# Mutations in a helical minibinder against UPF0102 protein KHW56_06805

The binder covers a mixed surface on UPF0102 protein KHW56_06805, from Bacillota. A target helix and neighboring strands form a largely hydrophobic patch, bordered by polar loops and a few acidic side chains. The binder's 65 residues form two helices, with helix 1 lying across the patch and helix 2 meeting a loop near the target's C-terminus. All structures and changes in binding described here come from computation, not experiment.

Target sequence: MNALGRFGEDHAARWLQESGCTVLERGWRFGHGEIDLIILDGEDLAFVEVKTRSPDYLVRPAEAVGPAKRRKLIETALYYTMEHPEYSGYQPRFDVMEIVAQPADGSWSILEQTYWKGAFDVNGSL

Starting binder: DLREIRRAVNRLLWEVAKLRIEIMKSGNPELTEIVEEIYDALAEILKILREIERRERERERERRR

Modelled complex:
């Protein structure tokens, strides 16, 4: 993960904590799958994909996370819930956070942030 | 309440998805066939509920001026 991606993930984790969420995992891996953030948001268990871009990317994808990536995230999340039955009472969902950031003062400055709760379901439907 | 129904169906789909993984490991073709049918049916219900909710949100936006 490059410096921009690391900044985006660190920012997302902090922002979610300040918004009242509990961050359970960062970079949770199972097999060849990885989930950027796993959080508790009230009664929900959210699997969050963080996508960070520079402003030089002018193309807006129709879908923030493509079908192949969705399938990988879904599989990995299912294994997480199987390994952590303590969260069985929570409502699982998949979230996407998009962050546009640029270099500023030896770090990064966020230009835009969009957070989609429940961006797709466990069968991959939007 | 459609939101409550959708959330309940979503939880069911997750449980069946986990069961599907375990049944597929068992190698039993009859159980695999049945669990796939159940999974597909729940997925279709969820898809319909999300579409209904989307339409209701659009109508609510149109009523606000």
């Amino acid at each position: 993960m490059n410096a921009l991606g690391r900044f985006g993930e660190d920012h997302a984790a902090r922002w979610l904590q300040e918004s009242g969420c509990t961050v359970l995992e960062r970079g949770w891996r199972f097999g060849h799958g990885e989930i950027d953030l796993i959080i508790l948001d009230g009664e929900d268990l959210a699997f969050v994909e963080v996508k960070t871009r520079s402003p030089d990317y002018l193309v807006r994808p129709a879908e923030a996370v493509g079908p192949a990536k969705r399938r990988k995230l879904i599989e990995t999340a299912l294994y997480y819930t199987m390994e952590h039955p303590e969260y069985s009472g929570y409502q699982p969902r998949f979230d996407v956070m998009e962050i546009v950031a640029q270099p500023a003062d030896g770090s990064w400055s966020i230009l835009e942030q969009t957070y989609w709760k429940g961006a797709f379901d466990v069968n991959g439907s939007l | 309440d459609l939101r409550e129904i959708r959330r309940a169906v979503n939880r069911l789909l997750w449980e069946v998805a986990k069961l599907r993984i375990e049944i597929m490991k068992s190698g039993n073709p009859e159980l695999t066939e049945i669990v796939e049918e159940i999974y597909d049916a729940l997925a279709e219900i969820l898809k319909i509920l999300r579409e209904i909710e989307r339409r209701e949100r659009e109508r609510e936006r149109e009523r606000r001026r």

Each candidate is made from the working design, the best so far, and compared with it. All mutations are in the binder.

## Arg50Lys

Arg50, in helix 2, only grazes target Gly118, Asp121, Ser125 and Leu126. With lysine in its place, predicted affinity increases, and the mutation is carried forward. Lys50 forms a salt bridge with target Asp121. Both residues are positive, so the likely advantage is that lysine's compact tip fits better beside the carboxylate.

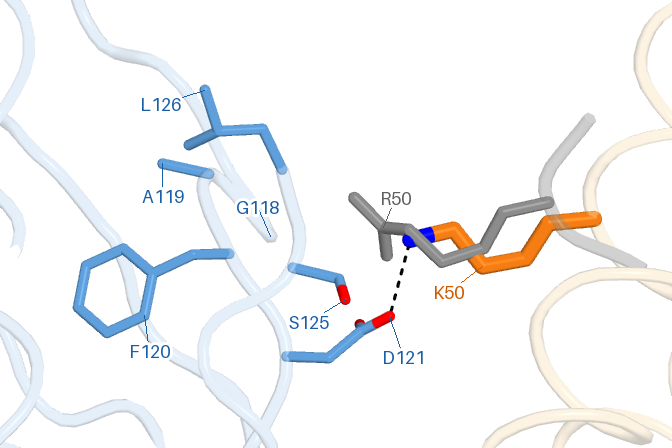
Arg50Lys near target Asp121, Ser125 and Leu126, with the old side chain in gray, the new one in orange and target residues in blue. The close-ups each come from a single predicted structure, whose polar contacts are dashed; only those that persist from model to model count as bonds in the text.

## Arg11Ser

In helix 1, Arg11 lightly touches target Ser88, Tyr90, Gln91 and Pro92. The modelled interaction gets weaker with serine, so arginine stays. Ser11 hydrogen bonds to target Gln91, but may be too short to reach along the rest of the loop. Binder Lys18 also loses its packing against target Leu78.

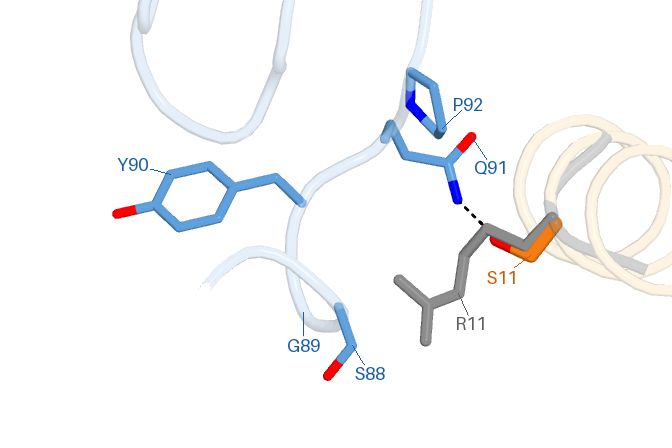
Arg11Ser beside the target stretch from Ser88 to Pro92.

## Ala43Ser

Ala43, in helix 2, rests against target Asn123. Serine increases predicted affinity and joins Lys50 in the working design. Its hydroxyl hydrogen bonds to Asn123, and binder Leu13 now packs against that residue too. Serine probably suits the site because it offers the amide a polar partner while adding very little bulk.

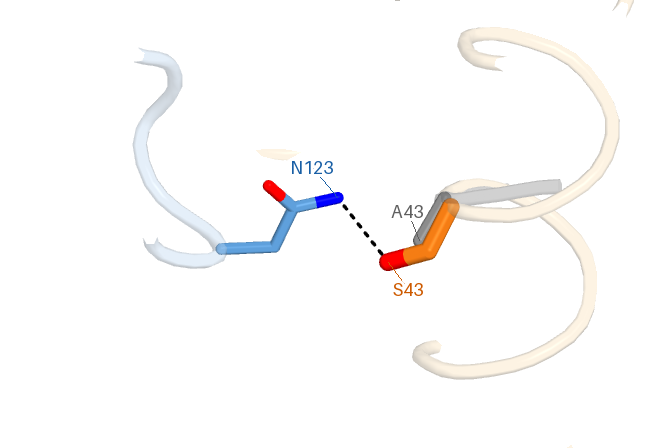
Ala43Ser next to target Asn123.

## Arg7Glu, Leu13Thr and Lys25Leu

All three positions lie in helix 1. Arg7 forms salt bridges with target Glu43 and Asp44 and contacts Gln91, Leu13 packs against target Val122 and Asn123, and Lys25 brushes target Tyr79. Predicted affinity decreases sharply, and the candidate is dropped.

Glu7 keeps the Gln91 contacts but loses the salt bridges, Thr13 reaches only Val122, and Leu25 has no stable contact. Binder Ser43 also loses its hydrogen bond. Repulsion between Glu7 and the acidic pair could contribute, as could thinner packing at position 13, but the effects cannot be separated.

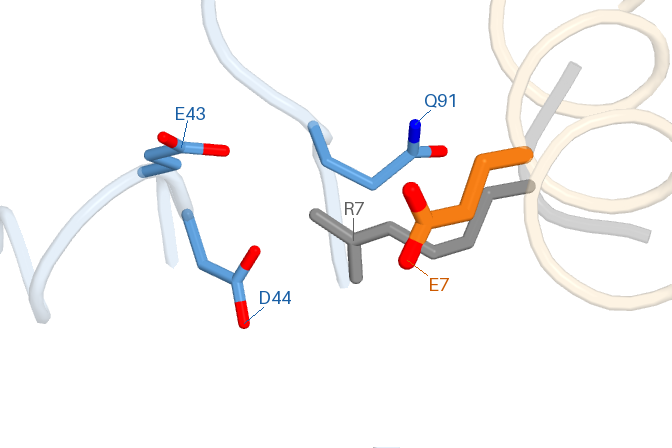
Arg7Glu facing target Glu43, Asp44 and Gln91.

## Ile45Leu

Ile45, in helix 2, has no lasting contact with the target. Predicted affinity is essentially unchanged by leucine, and isoleucine is retained. Leu45 also stays clear of the target, which probably explains why the swap matters so little.

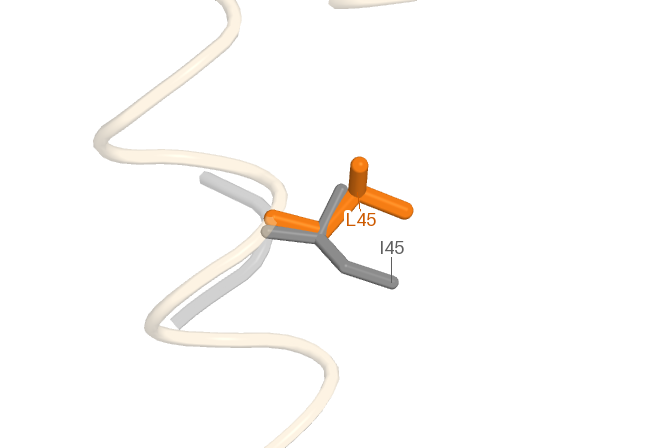
Ile45Leu, with no target residue close enough to draw.

## Lys18Glu, Ile21Ala and Tyr39His

In helix 1, Lys18 leans on target Met82, while Ile21 covers target Leu78, Tyr79 and Met82. Tyr39, in helix 2, packs against target Asn123. Together the mutations weaken the modelled interaction, and none is kept.

Glu18 and binder Trp14 both gain hydrogen bonds to target Thr81. However, Ala21 reaches only Met82, His39 scarcely meets Asn123, and Trp14 loses contact with target Phe47. The lost packing plausibly outweighs the new bonds.

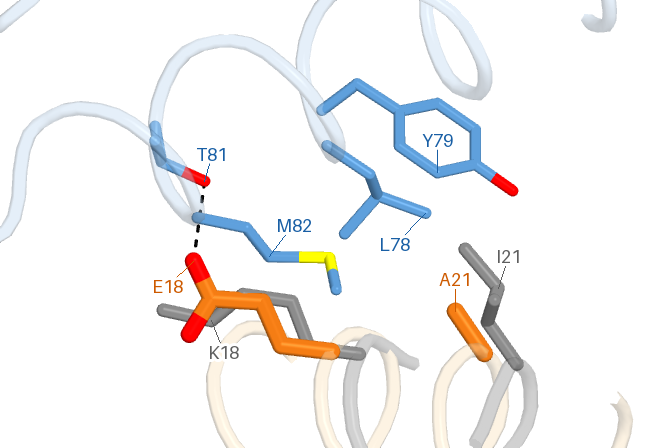
Lys18Glu and Ile21Ala against target Leu78, Tyr79, Thr81 and Met82.

## Arg11Gln, Ser43Asp and Leu46Gln

Arg11 skims target Tyr90, Gln91 and Pro92. In helix 2, Ser43 hydrogen bonds to target Asn123 and Leu46 lies against target Asp121. This candidate's modelled interaction is much weaker, so the working design stands.

Gln11 bonds to the Tyr90 backbone and Asp43 still bonds to Asn123, but Gln46 makes only glancing contacts, and binder Leu13 loses its packing on target Val122 and Asn123. Looser packing along this loop, or an added negative charge near Asp121, may be responsible.

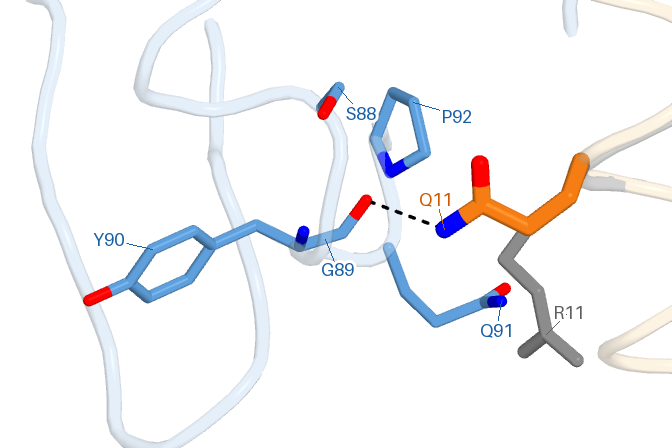
Arg11Gln alongside target Ser88, Gly89, Tyr90, Gln91 and Pro92.

## Arg11Met, Leu13Tyr and Lys50Arg

Arg11 sits at the edge of target Tyr90 to Pro92, and Leu13 packs against target Val122 and Asn123. Lys50 pairs with target Asp121 and hydrogen bonds to the backbone of target Leu126. A large decrease in predicted affinity follows, and the mutations are discarded.

Met11 packs along target Gly89 to Gln91, and Tyr13 keeps leucine's partners. Arg50 makes the salt bridge but not the backbone bond, while binder Tyr39 and Leu46 lose their packing. The bulkier tyrosine may push helix 2 off the target, although reversing the earlier gain at position 50 probably costs something too.

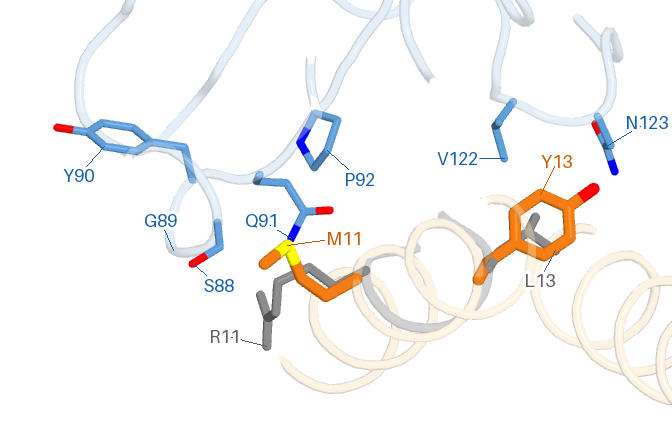
Arg11Met and Leu13Tyr with target Ser88 to Pro92, Val122 and Asn123.

## Thr32Gln

Thr32, in helix 2, makes no persistent target contact. Glutamine leaves the modelled interaction about as strong as before and is not adopted. The longer side chain finds no partner either, consistent with a position outside the interface.

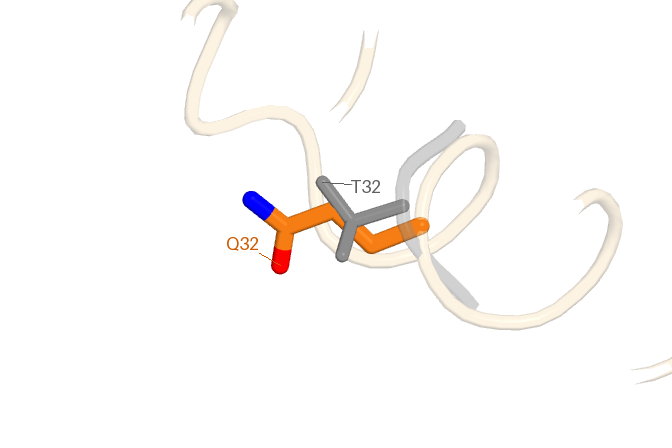
Thr32Gln, with no target residue near enough to appear.

## Trp14Tyr, Ala17Trp and Ser43Trp

Trp14, in helix 1, nestles among target Phe47, Ala77, Leu78, Thr81, Pro92, Phe94 and Val122. Nearby Ala17 touches target Leu78, and Ser43 bonds to target Asn123. Predicted affinity decreases steeply, and the candidate is set aside.

No reliable bound arrangement emerges, so new contacts cannot be assigned. Tyrosine may underfill the tryptophan's pocket, and the two new tryptophans may collide with the target where small residues fit before.

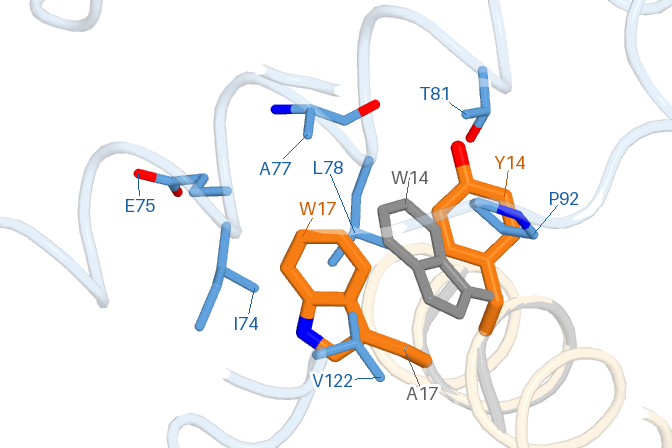
Trp14Tyr and Ala17Trp laid onto the earlier design's pose, near target Ala77, Leu78, Thr81, Pro92 and Val122.

## Ser43Asn

Here the only residue replaced is Ser43, the hydrogen-bond partner of target Asn123. Asparagine makes the modelled interaction weaker, and serine remains. Asn43 both bonds to and packs against Asn123, but binder Leu13 loses its contact there. A hydrogen bond is evidently not enough, and the larger side chain may crowd the site.

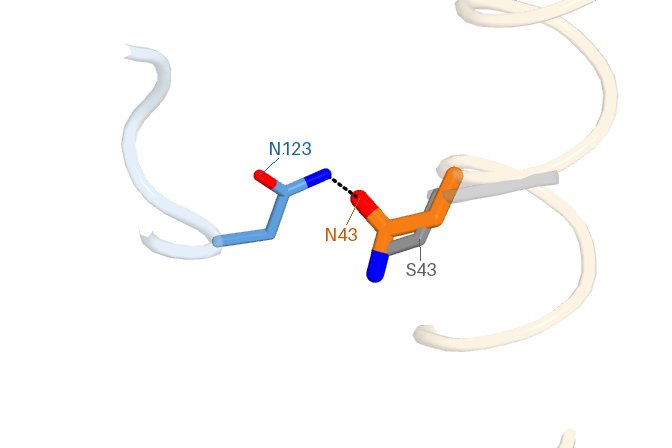
Ser43Asn beside target Asn123.

## Glu22Ala

Glu22, in helix 1, has only marginal contact with target Met82. Trimming it to alanine has no appreciable effect on predicted affinity, and glutamate is kept. Ala22 makes no regular target contact, suggesting that the original one contributes little.

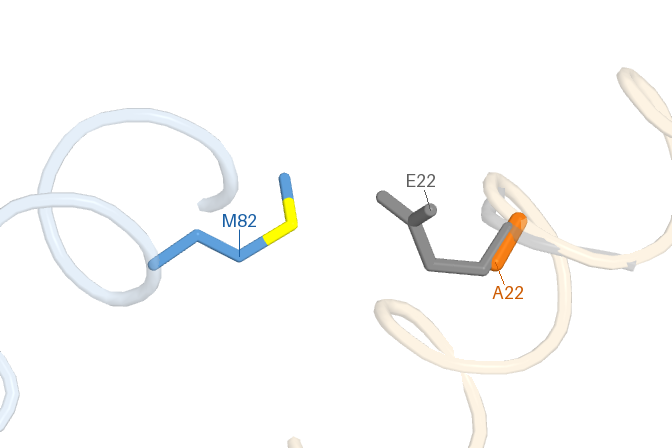
Glu22Ala near target Met82.

## Ser43Asp, Leu46Val and Lys50Glu

These helix 2 residues line the target's C-terminal loop: Ser43 bonds to Asn123, Leu46 packs against Asp121, and Lys50 engages Asp121 and the Leu126 backbone. The modelled interaction gets far weaker, and the working design is unchanged.

The binder cannot be placed on the target with confidence. Two new carboxylates near Asp121, one replacing its salt-bridge partner, would be expected to repel it, and the shorter valine may lose packing.

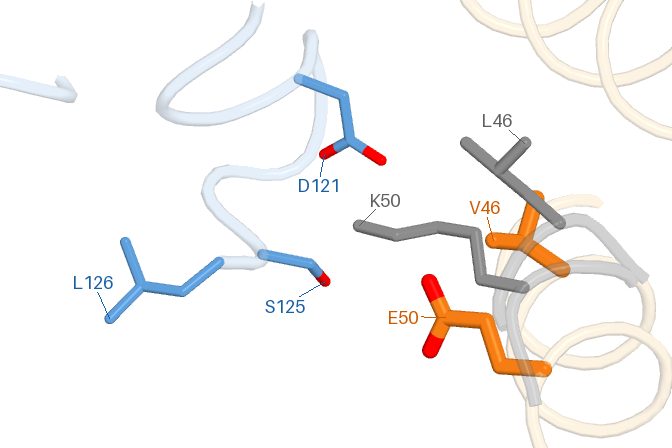
Lys50Glu and Leu46Val near target Asp121, Ser125 and Leu126.

## Asn10Ser, Arg11Lys and Lys18Glu

In helix 1, Asn10 hydrogen bonds to target Gln91 and the Pro92 backbone, Arg11 grazes target Tyr90 to Pro92, and Lys18 rests on target Met82. Predicted affinity increases, and all three mutations enter the working design.

Ser10 gives up asparagine's bonds and only brushes target Gln91 and Asp121, but Lys11 donates hydrogen bonds to the backbone of target Ser88 and Tyr90. Glu18 keeps the Met82 contact and, along with binder Trp14, bonds to target Thr81. These bonds may explain the gain, though no mutation can be credited alone. Glu18 made the same bond in an earlier, weaker candidate that also replaced Ile21 and Tyr39, so its accompanying changes appear to matter.

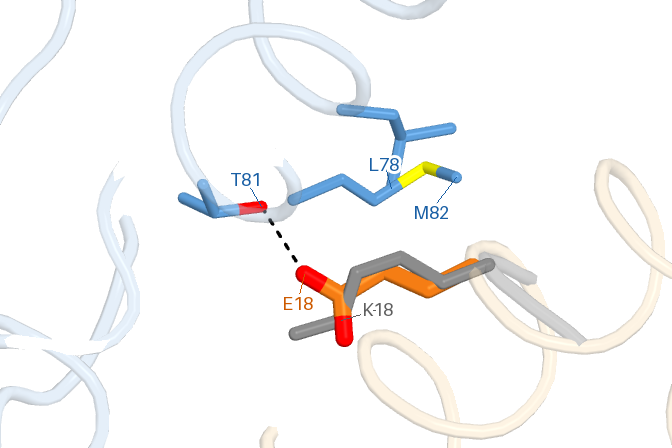
Lys18Glu against target Leu78, Thr81 and Met82.

## Arg7His

Arg7 forms a salt bridge with target Asp44, packs against target Gln91 and shares a backbone hydrogen bond with it. With histidine, predicted affinity holds about level, and arginine stays. His7 retains only the backbone bond. The salt bridge therefore seems dispensable, and its loss alone is unlikely to explain the earlier decrease in the candidate carrying Glu7.

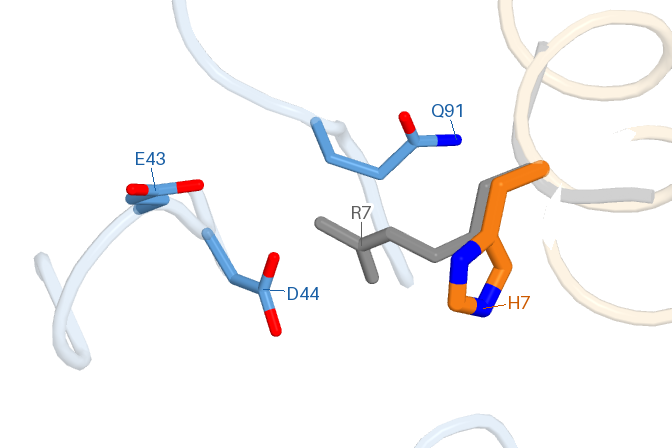
Arg7His near target Glu43, Asp44 and Gln91.

## Trp14Ile

Trp14 fills the pocket lined by target Phe47, Ala77, Leu78, Pro92, Phe94 and Val122, and now also hydrogen bonds to target Thr81. Isoleucine greatly weakens the modelled interaction and is not kept. No dependable complex is predicted. Isoleucine is hydrophobic, but it probably cannot span the pocket as the indole ring does, and its side chain offers no hydrogen bond.

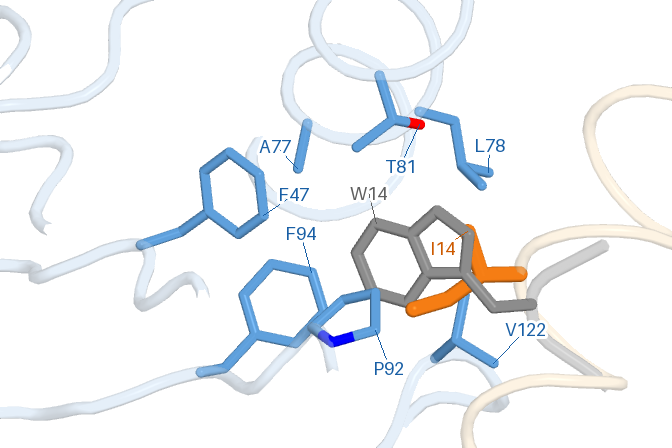
Trp14Ile laid onto the earlier design's pose, among target Phe47, Ala77, Leu78, Thr81, Pro92, Phe94 and Val122.

## Glu22Met

In the current working design, Glu22 packs against target Met82. Methionine neither strengthens nor weakens the modelled interaction noticeably, so it is passed over. Met22 makes the same contact. Together with the alanine result, this suggests a tolerant position on the rim.

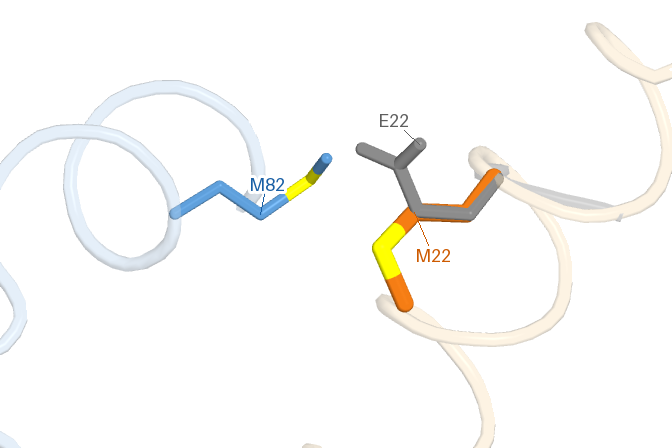
Glu22Met beside target Met82.

## Ile23Ala

Ile23, in helix 1, does not engage the target consistently. Predicted affinity stays much the same with alanine, and the working design keeps isoleucine. Ala23 likewise lacks a target partner, so the removed bulk apparently plays little part at the interface.

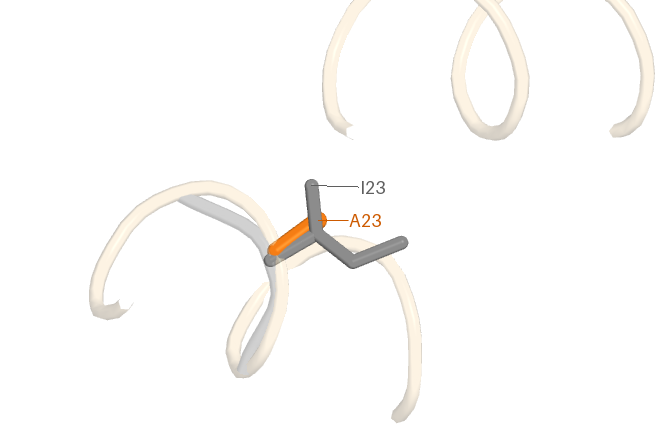
Ile23Ala, with no target residue within drawing range.

## Leu12Ile

Leu12, also in helix 1, has no sustained contact with the target. The change to isoleucine is about neutral for the modelled interaction and is not carried forward. Ile12 makes no contact either, and the similar size and hydrophobicity presumably leave the interface undisturbed.

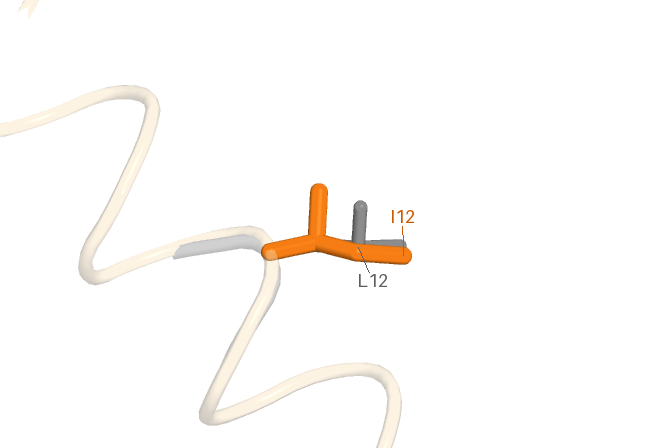
Leu12Ile, shown without target residues because none lies close enough.

## The final design and what the target favors

The best design carries Asn10Ser, Arg11Lys, Lys18Glu, Ala43Ser and Arg50Lys. Its predicted affinity is far higher than that of the starting binder, and its interface is modelled with confidence.

Final binder: DLREIRRAVSKLLWEVAELRIEIMKSGNPELTEIVEEIYDALSEILKILKEIERRERERERERRR

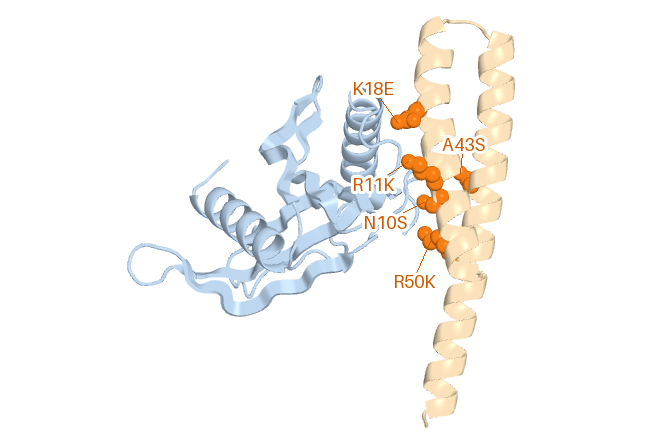
The final complex, with the target in pale blue, the binder in pale orange and side chains that differ from the start as orange spheres.

On helix 1, the predictions favor a large aromatic anchor, Trp14, in the pocket around target Phe47, Leu78 and Phe94. Binder Leu13, Ala17 and Ile21 extend the hydrophobic contact, although they were changed only in combinations. At the polar edge, Lys11 bonding to the target's loop backbone and Glu18 bonding to target Thr81 are favored as a set with Ser10.

On helix 2, the predictions favor lysine at position 50, opposite target Asp121, with Tyr39 and Leu46 packing along the same loop. Position 43 does best with a small polar serine, though its bond to target Asn123 is not among the final model's steady contacts. Binder positions 12, 22, 23, 32 and 45 tolerate the substitutions tried, and position 7 accepts histidine.

The predictions argue against replacing Trp14 with a smaller residue, shortening position 11 to serine, or enlarging position 43 beyond serine. Less directly, since the evidence comes from combined mutations, they disfavor added bulk at positions 13 and 17, trimming Ile21, and acidic side chains facing target Glu43, Asp44 or Asp121.